Q: Here are a bacterial sulfatase-modifying factor enzyme-like domain-containing protein and a 92-residue minibinder.

Target: MRSLYLLILPFMMTCACTYGQDTHDAPIEPTKDLVWIAADNPDHHPQKHEEKDIDIEGFYIGKYEVTQKSFADIMGHNPSAFKGEDRPVESVTWYDAIEYCNRRSEAEGLEPYYTIERGENDAEQQDWKVTPHPEANGYRLPTQAEWEFAARGGPQSEGYTYSGSDDVDDVAWYWQNSGDDPLGGAWNWPAIERNHGRTHPVGAKEPNELGLYDMSGNVREWCWDAYEASEGQATSPFGHQPGAIRVWKGGGWIGGDFCCEPAYTAGFEANNASNDQGFRVVRGR

Starting binder: MTEEEIEELMEFFKKFLEKLAKKFDDFKGFKIFYNKDDNTLTIYLELPDSVIVFNMPVDWLKEYFGKGLSKDLERILNELFEMFRYKRRYKR

Predicted structure:
């Protein structure tokens, strides 16, 4: 058995890093819905098609998109169009996701990661200022880089087209398989609507190499990153304020397989919501 | 990709988006940028009440479409545009 690569021995942090460790000096033990993602190791650098190797420290990431049950327990309401406790929460803004992170942090005894400064008129979530605190140990949105690293399988990546498979149907809910029967042909809303395209309970498809589910498909996932028209510009090309457009990743139940590839990136206004838009959380140690 | 290949890709997107702008009356405009620092192509689509952004690595676009399959690229872009026009109707 000639080893091809050093991933044979991922001693740095197994998924069982919380098990068998002495916790009397450790951070607050993660809940069972989190997976530890080991740091990107430059000395252990397989050839990849992705263009940027970004230095990524280790972090916990949600196994699943935040569920409607979890969101409702923390936030006190369920905004989702497709009701189900184990379905991903959707119809949430980027700001709703930020508030969820802080409230979940407080509920679990963690230091909130964000300070939110609401403007004089915060009814429409306009002009909110969100300041991250990198030394805090609470929940936050992933960066685009963290999301992509995890979706590609992190240190254990097999180089799949989608998160965990070269076959989109193994790992993703998207327009052709999210309804009552498989659909073919070109994308067609009347057909998708008659077929009852929808979100599905988290974890119903196969996981990726790290045990993460639904990073391809189901709902699109908010990330921290702001979207800008060009380097150094204060506003978008249509006059939007800096940070008004936030990144989302992963594709969703209504979209095509192209959207489900980890490299696909889109953005939308932070105060908008959609029934194919949710999120998952990360936190530090 | 060479600068010439990037310019060809940008011209392809421009021509495609111009055709969509003629086809759909709720398409207000677009901008296309090449980001040299991270080797990505950014496309802004302006709709009546929103802006939608796509950012894609240029090398991923080249690898994904390989063999010069411009019809596959057109199909994918049309699917994205139709999906986003539809999503606008579900905005809360």
């Amino acid at each position: 058995m000639r080893s091809l690569y050093l991933l044979i021995l991922p001693f740095m942090m197994t998924c069982a890093c919380t098990y068998g460790q002495d916790t009397h000096d450790a951070p607050i033990e993660p809940t069972k819905d989190l997976v530890w993602i080991a740091a990107d190791n430059p000395d252990h650098h397989p050839q990849k098609h992705e263009e940027k190797d970004i230095d990524i420290e280790g972090f916990y990431i949600g196994k699943y998109e935040v569920t409607q049950k979890s969101f409702a327990d923390i936030m006190g309401h369920n905004p989702s169009a497709f009701k189900g406790e184990d379905r991903p929460v959707e119809s949430v803004t980027w700001y709703d996701a930020i508030e969820y992170c802080n409230r979940r942090s407080e509920a679990e005894g963690l230091e909130p990661y964000y300070t939110i400064e609401r403007g004089e008129n915060d009814a429409e979530q306009q002009d909110w200022k969100v300041t991250p605190h990198p030394e805090a140990n609470g929940y936050r949105l992933p960066t685009q880089a963290e999301w992509e690293f995890a979706a590609r399988g992190g240190p254990q990546s097999e180089g799949y087209t989608y998160s965990g498979s070269d076959d989109v149907d193994d790992v993703a809910w998207y327009w052709q398989n999210s309804g009552d029967d498989p659909l073919g042909g070109a994308w067609n809303w009347p057909a998708i609507e008659r077929n009852h395209g929808r979100t599905h309970p988290v974890g119903a498809k196969e996981p990726n190499e790290l045990g993460l589910y639904d990073m391809s498909g189901n709902v699109r996932e908010w990330c921290w990153d702001a979207y800008e028209a060009s380097e150094g510009q204060a506003t978008s090309p249509f006059g939007h304020q800096p940070g008004a457009i936030r990144v989302w990743k992963g594709g969703g139940w209504i979209g095509g397989d192209f959207c489900c590839e980890p490299a696909y990136t889109a953005g939308f206004e932070a105060n908008n919501a959609s029934n194919d838009q949710g999120f998952r959380v990360v936190r530090g140690r | 990709m060479t600068e010439e290949e990037i310019e060809e890709l940008m011209e392809f997107f421009k021509k495609f988006l111009e055709k969509l702008a003629k086809k759909f009356d709720d398409f207000k405009g677009f901008k296309i940028f090449y980001n040299k620092d991270d080797n990505t192509l950014t496309i802004y689509l302006e709709l009546p009440d929103s802006v939608i952004v796509f950012n894609m690595p240029v090398d991923w676009l080249k690898e994904y479409f390989g063999k010069g399959l411009s019809k596959d690229l057109e199909r994918i872009l049309n699917e994205l545009f139709e999906m986003f026009r539809y999503k606008r109707r579900y905005k809360r």

How does the binder sit?

A: Its strand 3 pairs with the target backbone at T265 and G267. Binder strands 1 and 2 cover target P237 and F238, helix 2 meets target F258, and helix 3 reaches target W187 and D276. Every structure and outcome here comes from computation, with nothing measured in an assay.

Q: What happens to a mutant with K31->L in strand 1 and D37->H in a loop?

A: Predicted affinity falls sharply. Binder K31 originally lies against target P237 and F238, and D37 near the like-charged target E231. The mutant has no reliable placement, leaving the cause unclear.

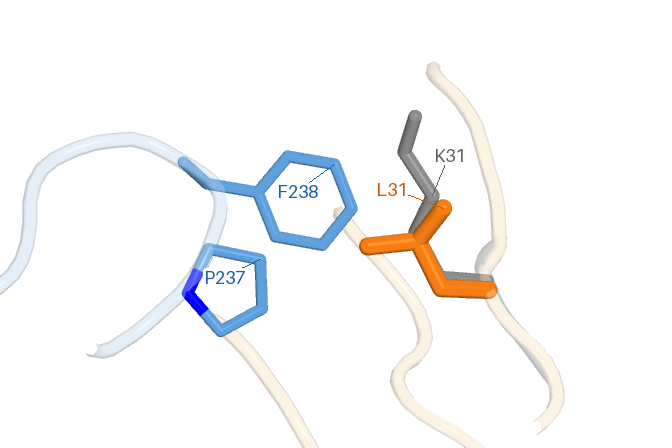
K31->L near target P237 and F238, with the old side chain gray, the new one orange and target residues blue. The close-ups each come from a single predicted structure, whose polar contacts are dashed; a bond that most other predictions lack is treated as absent in the text.

Q: And Y44->F in strand 2, with K91->R near the tail?

A: Predicted affinity holds steady, so neither stays. Phenylalanine loses the hydrogen bond to target E228's backbone but still covers P237 and F238, suggesting the ring matters more than the hydroxyl. Binder residue 91 only grazes the target either way.

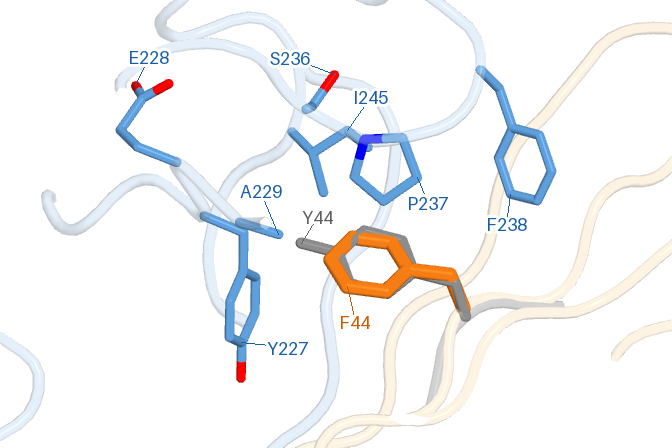
Y44->F beside target E228, P237 and F238.

Q: What about F54->M and N55->S in strand 3?

A: Predicted affinity rises, making this the best design so far. Serine keeps the backbone pairing with target T265 and adds a hydrogen bond to Y227, which its short hydroxyl side chain may suit. Methionine retains contact with target Y264, now joined by binder M56. Neither swap can be credited alone.

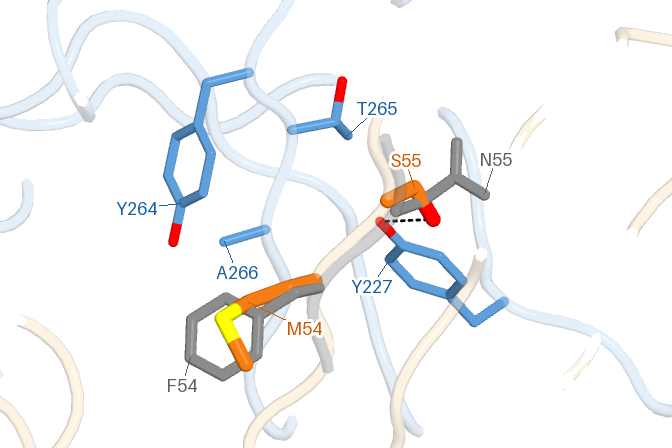
F54->M and N55->S with target Y227, Y264 and T265.

Q: On that design, P57->M in strand 3 and K91->M?

A: There is a large fall in predicted affinity. Binder M91 reaches target N275, but position 57 leaves A263, the pose shifts, and binder M54 and W60 lose target Y264. Proline's rigidity may help position the end of the strand.

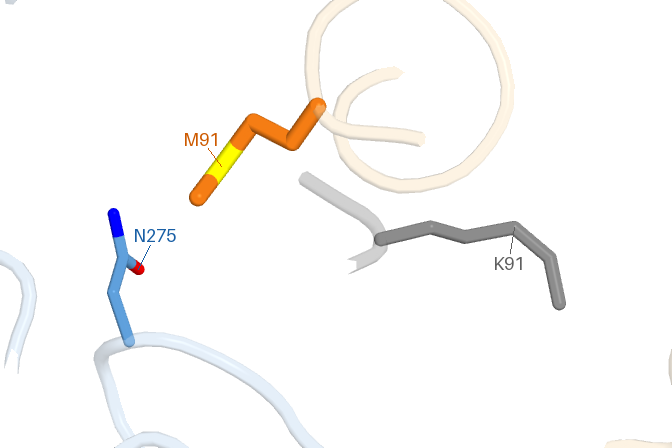
K91->M near target N275, with the old binder laid onto the new pose.

Q: How about K87->Q in helix 3 and R88->Y just beyond it?

A: Predicted affinity rises, and both enter the best design so far. Glutamine gives up a salt bridge to target D276 but removes a positive charge near R220, and hydrogen-bonds to S274, N275 and D276. Where arginine had no lasting contact, tyrosine rests against target W248 and F268 and hydrogen-bonds to R220 and D276. Neutral hydrogen bonders plausibly suit this patch of mixed charge.

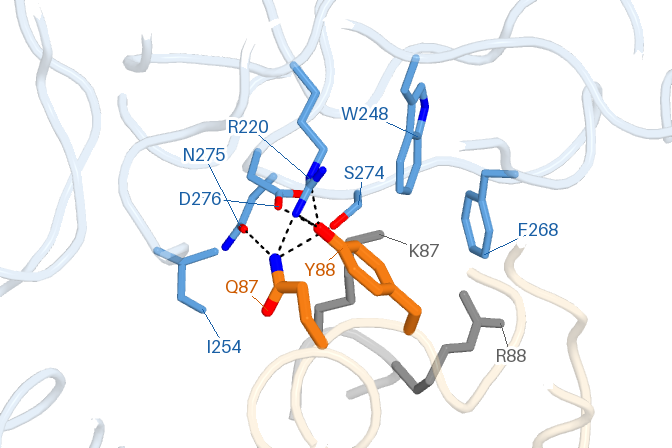
K87->Q and R88->Y among target R220, W248, F268, S274 and D276.

Q: What do E79->K and E82->I in helix 3 do, with R92->K at the tail?

A: They bring a steep fall in predicted affinity. Both glutamates previously lie on target W187, with binder E79 also hydrogen-bonding to target W175, and binder R92 to target N272. No dependable pose emerges to show which swap hurts.

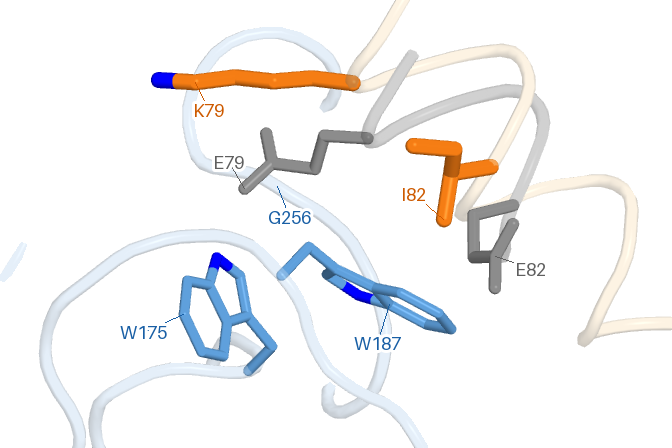
E79->K and E82->I near target W175 and W187.

Q: And V53->I in strand 3 with E82->N?

A: Predicted affinity falls a long way. Isoleucine keeps the backbone bond to target G267 but no longer nestles against it, and binder V51 loses target I245. Asparagine still touches target W187. The extra bulk may disturb the strand, though these small changes hardly explain the drop.

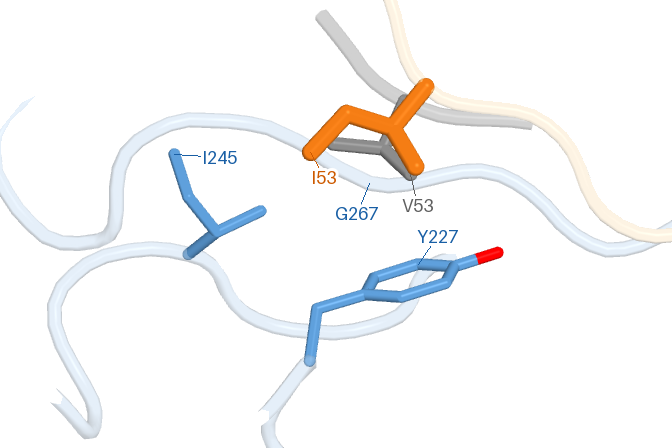
V53->I beside target Y227, I245 and G267.

Q: What of L80->I and Y86->G, both in helix 3?

A: For this mutant, predicted affinity falls heavily. Binder residue 80 trades target Y264 for F258 and C259. Glycine removes the ring lying on target W187 and W189, and may also loosen the helix.

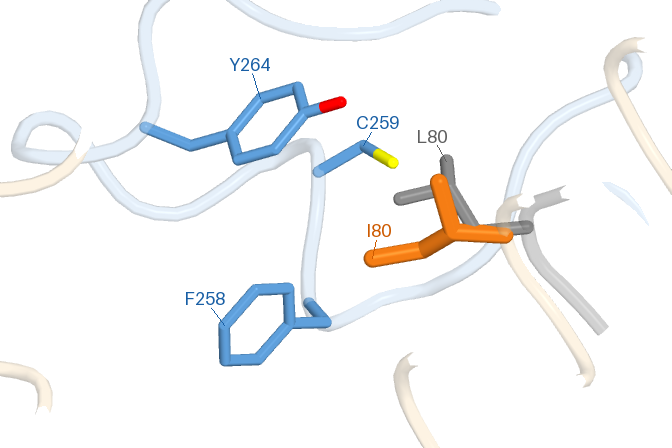
L80->I with target F258, C259 and Y264.

Q: Then S50->T in strand 3 and Q87->W?

A: Predicted affinity is little changed, and neither is kept. Threonine gains a hydrogen bond to target E269. Tryptophan gives up the bonds to target N275 and D276 but covers W248 and F268, so packing may offset the lost polar contacts.

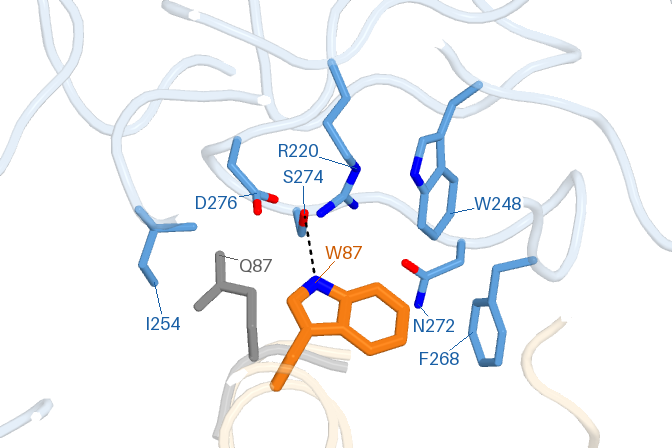
Q87->W among target W248, F268, S274 and D276.

Q: What about F33->G in strand 1, Y44->F and R92->T together?

A: Predicted affinity falls sharply. All three positions lose their stable contacts, including the grip on target P237 and F238. Since Y44->F is tolerated in an earlier mutant, suspicion leans toward the other swaps. Losing binder F33's ring could unsettle the sheet.

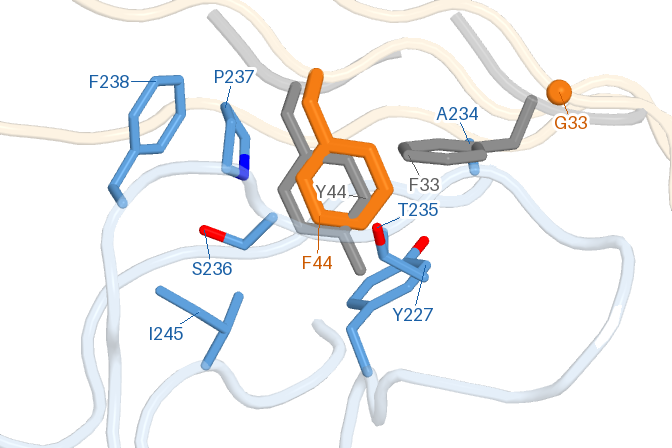
F33->G and Y44->F near target P237, F238 and I245.

Q: And K31->R with L80->F?

A: The fall in predicted affinity is large. Arginine fails to hold lysine's place on target P237 and F238, while phenylalanine keeps target Y264 and adds C259. Both replacements of binder K31, and both of L80, accompany steep falls. Their original shapes may matter, but none is changed alone.

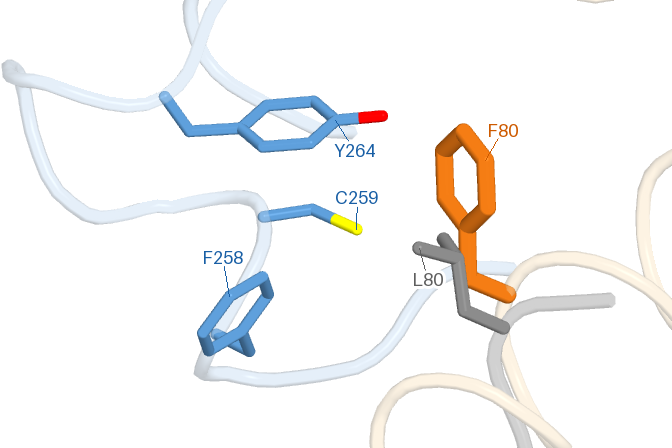
L80->F beside target F258, C259 and Y264.

Q: How do V51->I in strand 3, Y64->R in helix 2 and R75->K in helix 3 fare?

A: Predicted affinity rises, so the best design so far takes all three. Arginine exchanges tyrosine's contact with target F258 for a salt bridge to E261, a plausible source of the gain. Isoleucine keeps target F238 and I245 but loses H240 and a backbone bond to E269. Binder residue 75 stays off the interface.

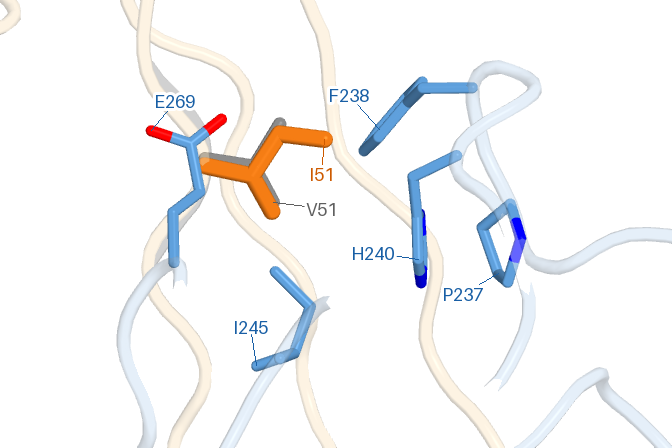
V51->I with target F238, H240, I245 and E269.

Q: What about K14->E in helix 1, E63->R in helix 2 and Y90->W near the tail?

A: Predicted affinity stays level, and none is retained. Binder residues 14 and 90 have little or no target contact before or after. Arginine forms a salt bridge with target E50, showing that an added charge pair need not bring a net gain.

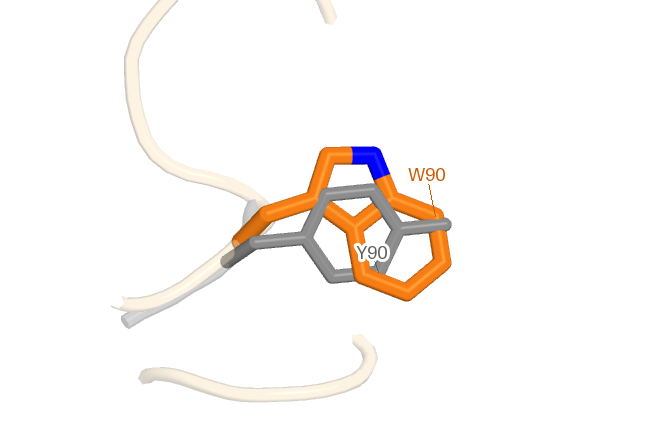
Y90->W, with no target residue near enough to draw.

Q: And M56->P in strand 3 with M83->I in helix 3?

A: Predicted affinity falls steeply. Position 56 loses target F258 and Y264, and proline, lacking a backbone NH, may distort the strand. The shorter isoleucine keeps target W187 but misses I254.

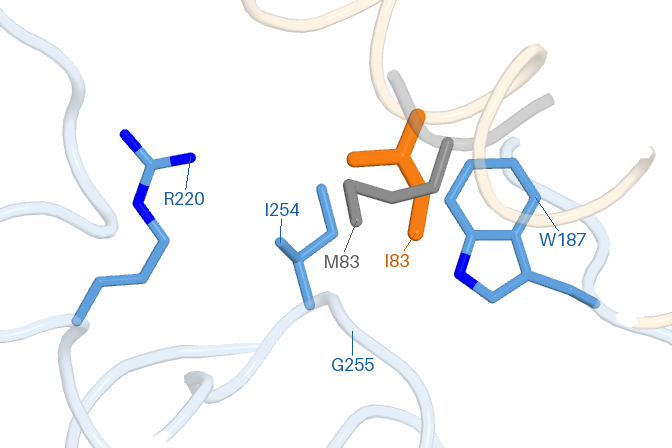
M83->I near target W187 and I254.

Q: What happens with I52->M in strand 3 and R64->K?

A: Predicted affinity barely moves, so both are left out. Methionine keeps target W248 and adds F268. Lysine preserves the salt bridge to target E261, suggesting either positive side chain serves.

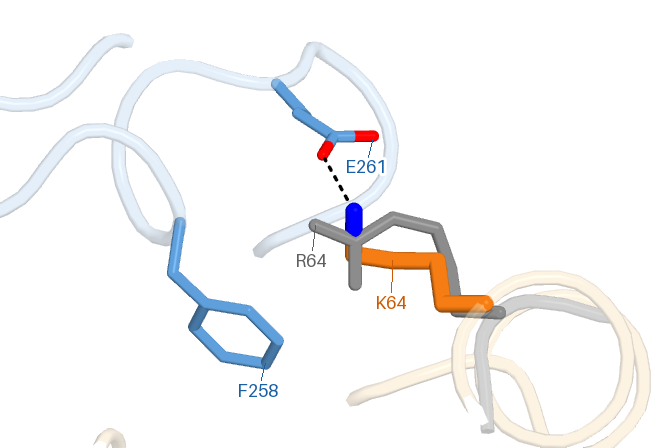
R64->K beside target F258 and E261.

Q: And D37->E in a loop, N39->G in strand 2 and I76->F in helix 3?

A: Predicted affinity falls. Binder residues 37 and 39 remain clear of the target, and phenylalanine touches target F258 as isoleucine does. Elsewhere binder I52 shifts from target W248 to F268, but the contacts give no clear cause.

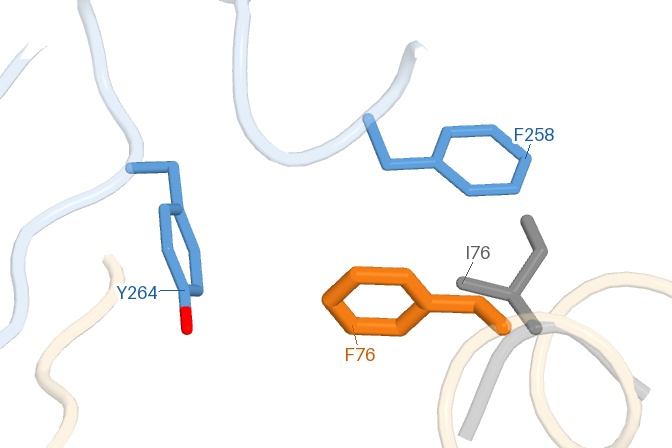
I76->F near target F258 and Y264.

Q: Which design is best overall?

A: The one carrying V51->I, F54->M, N55->S, Y64->R, R75->K, K87->Q and R88->Y. Its interface is confidently modelled, and its predicted affinity is far above the start's.

Final binder: MTEEEIEELMEFFKKFLEKLAKKFDDFKGFKIFYNKDDNTLTIYLELPDSIIVMSMPVDWLKERFGKGLSKDLEKILNELFEMFRYQYRYKR

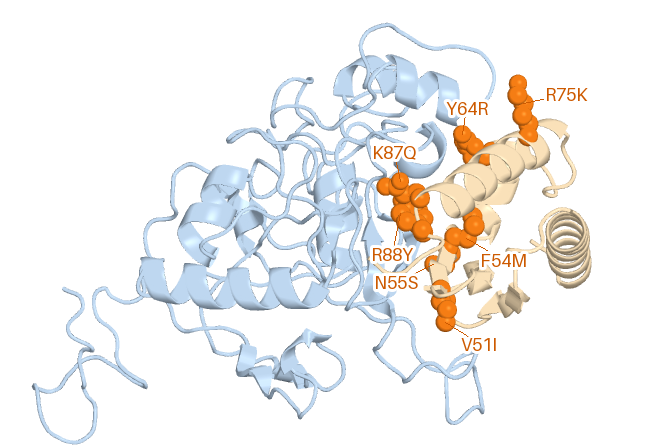
The final complex, with the target pale blue, the binder pale orange and side chains differing from the start as orange spheres.

Q: What does this target want from a binder?

A: The predictions favor a strand paired with target T265 and G267, with compact valine at binder 53 and serine at 55 reaching target Y227. They favor aromatic rings at binder 33 and 44 over target P237, and at 86 on target W187 and W189. Binder M56, W60 and I76 supply hydrophobic cover for target F258, while a positive residue at 64 pairs with target E261. Around target R220 and D276, binder Q87 and Y88 offer neutral hydrogen bonding, though tryptophan at 87 appears tolerated.

Because the swaps come in groups, the warnings are tentative. The predictions disfavor replacing interface rings with glycine, putting proline at binder 56 or removing it from 57, and altering binder K31, E82, L80 or M83.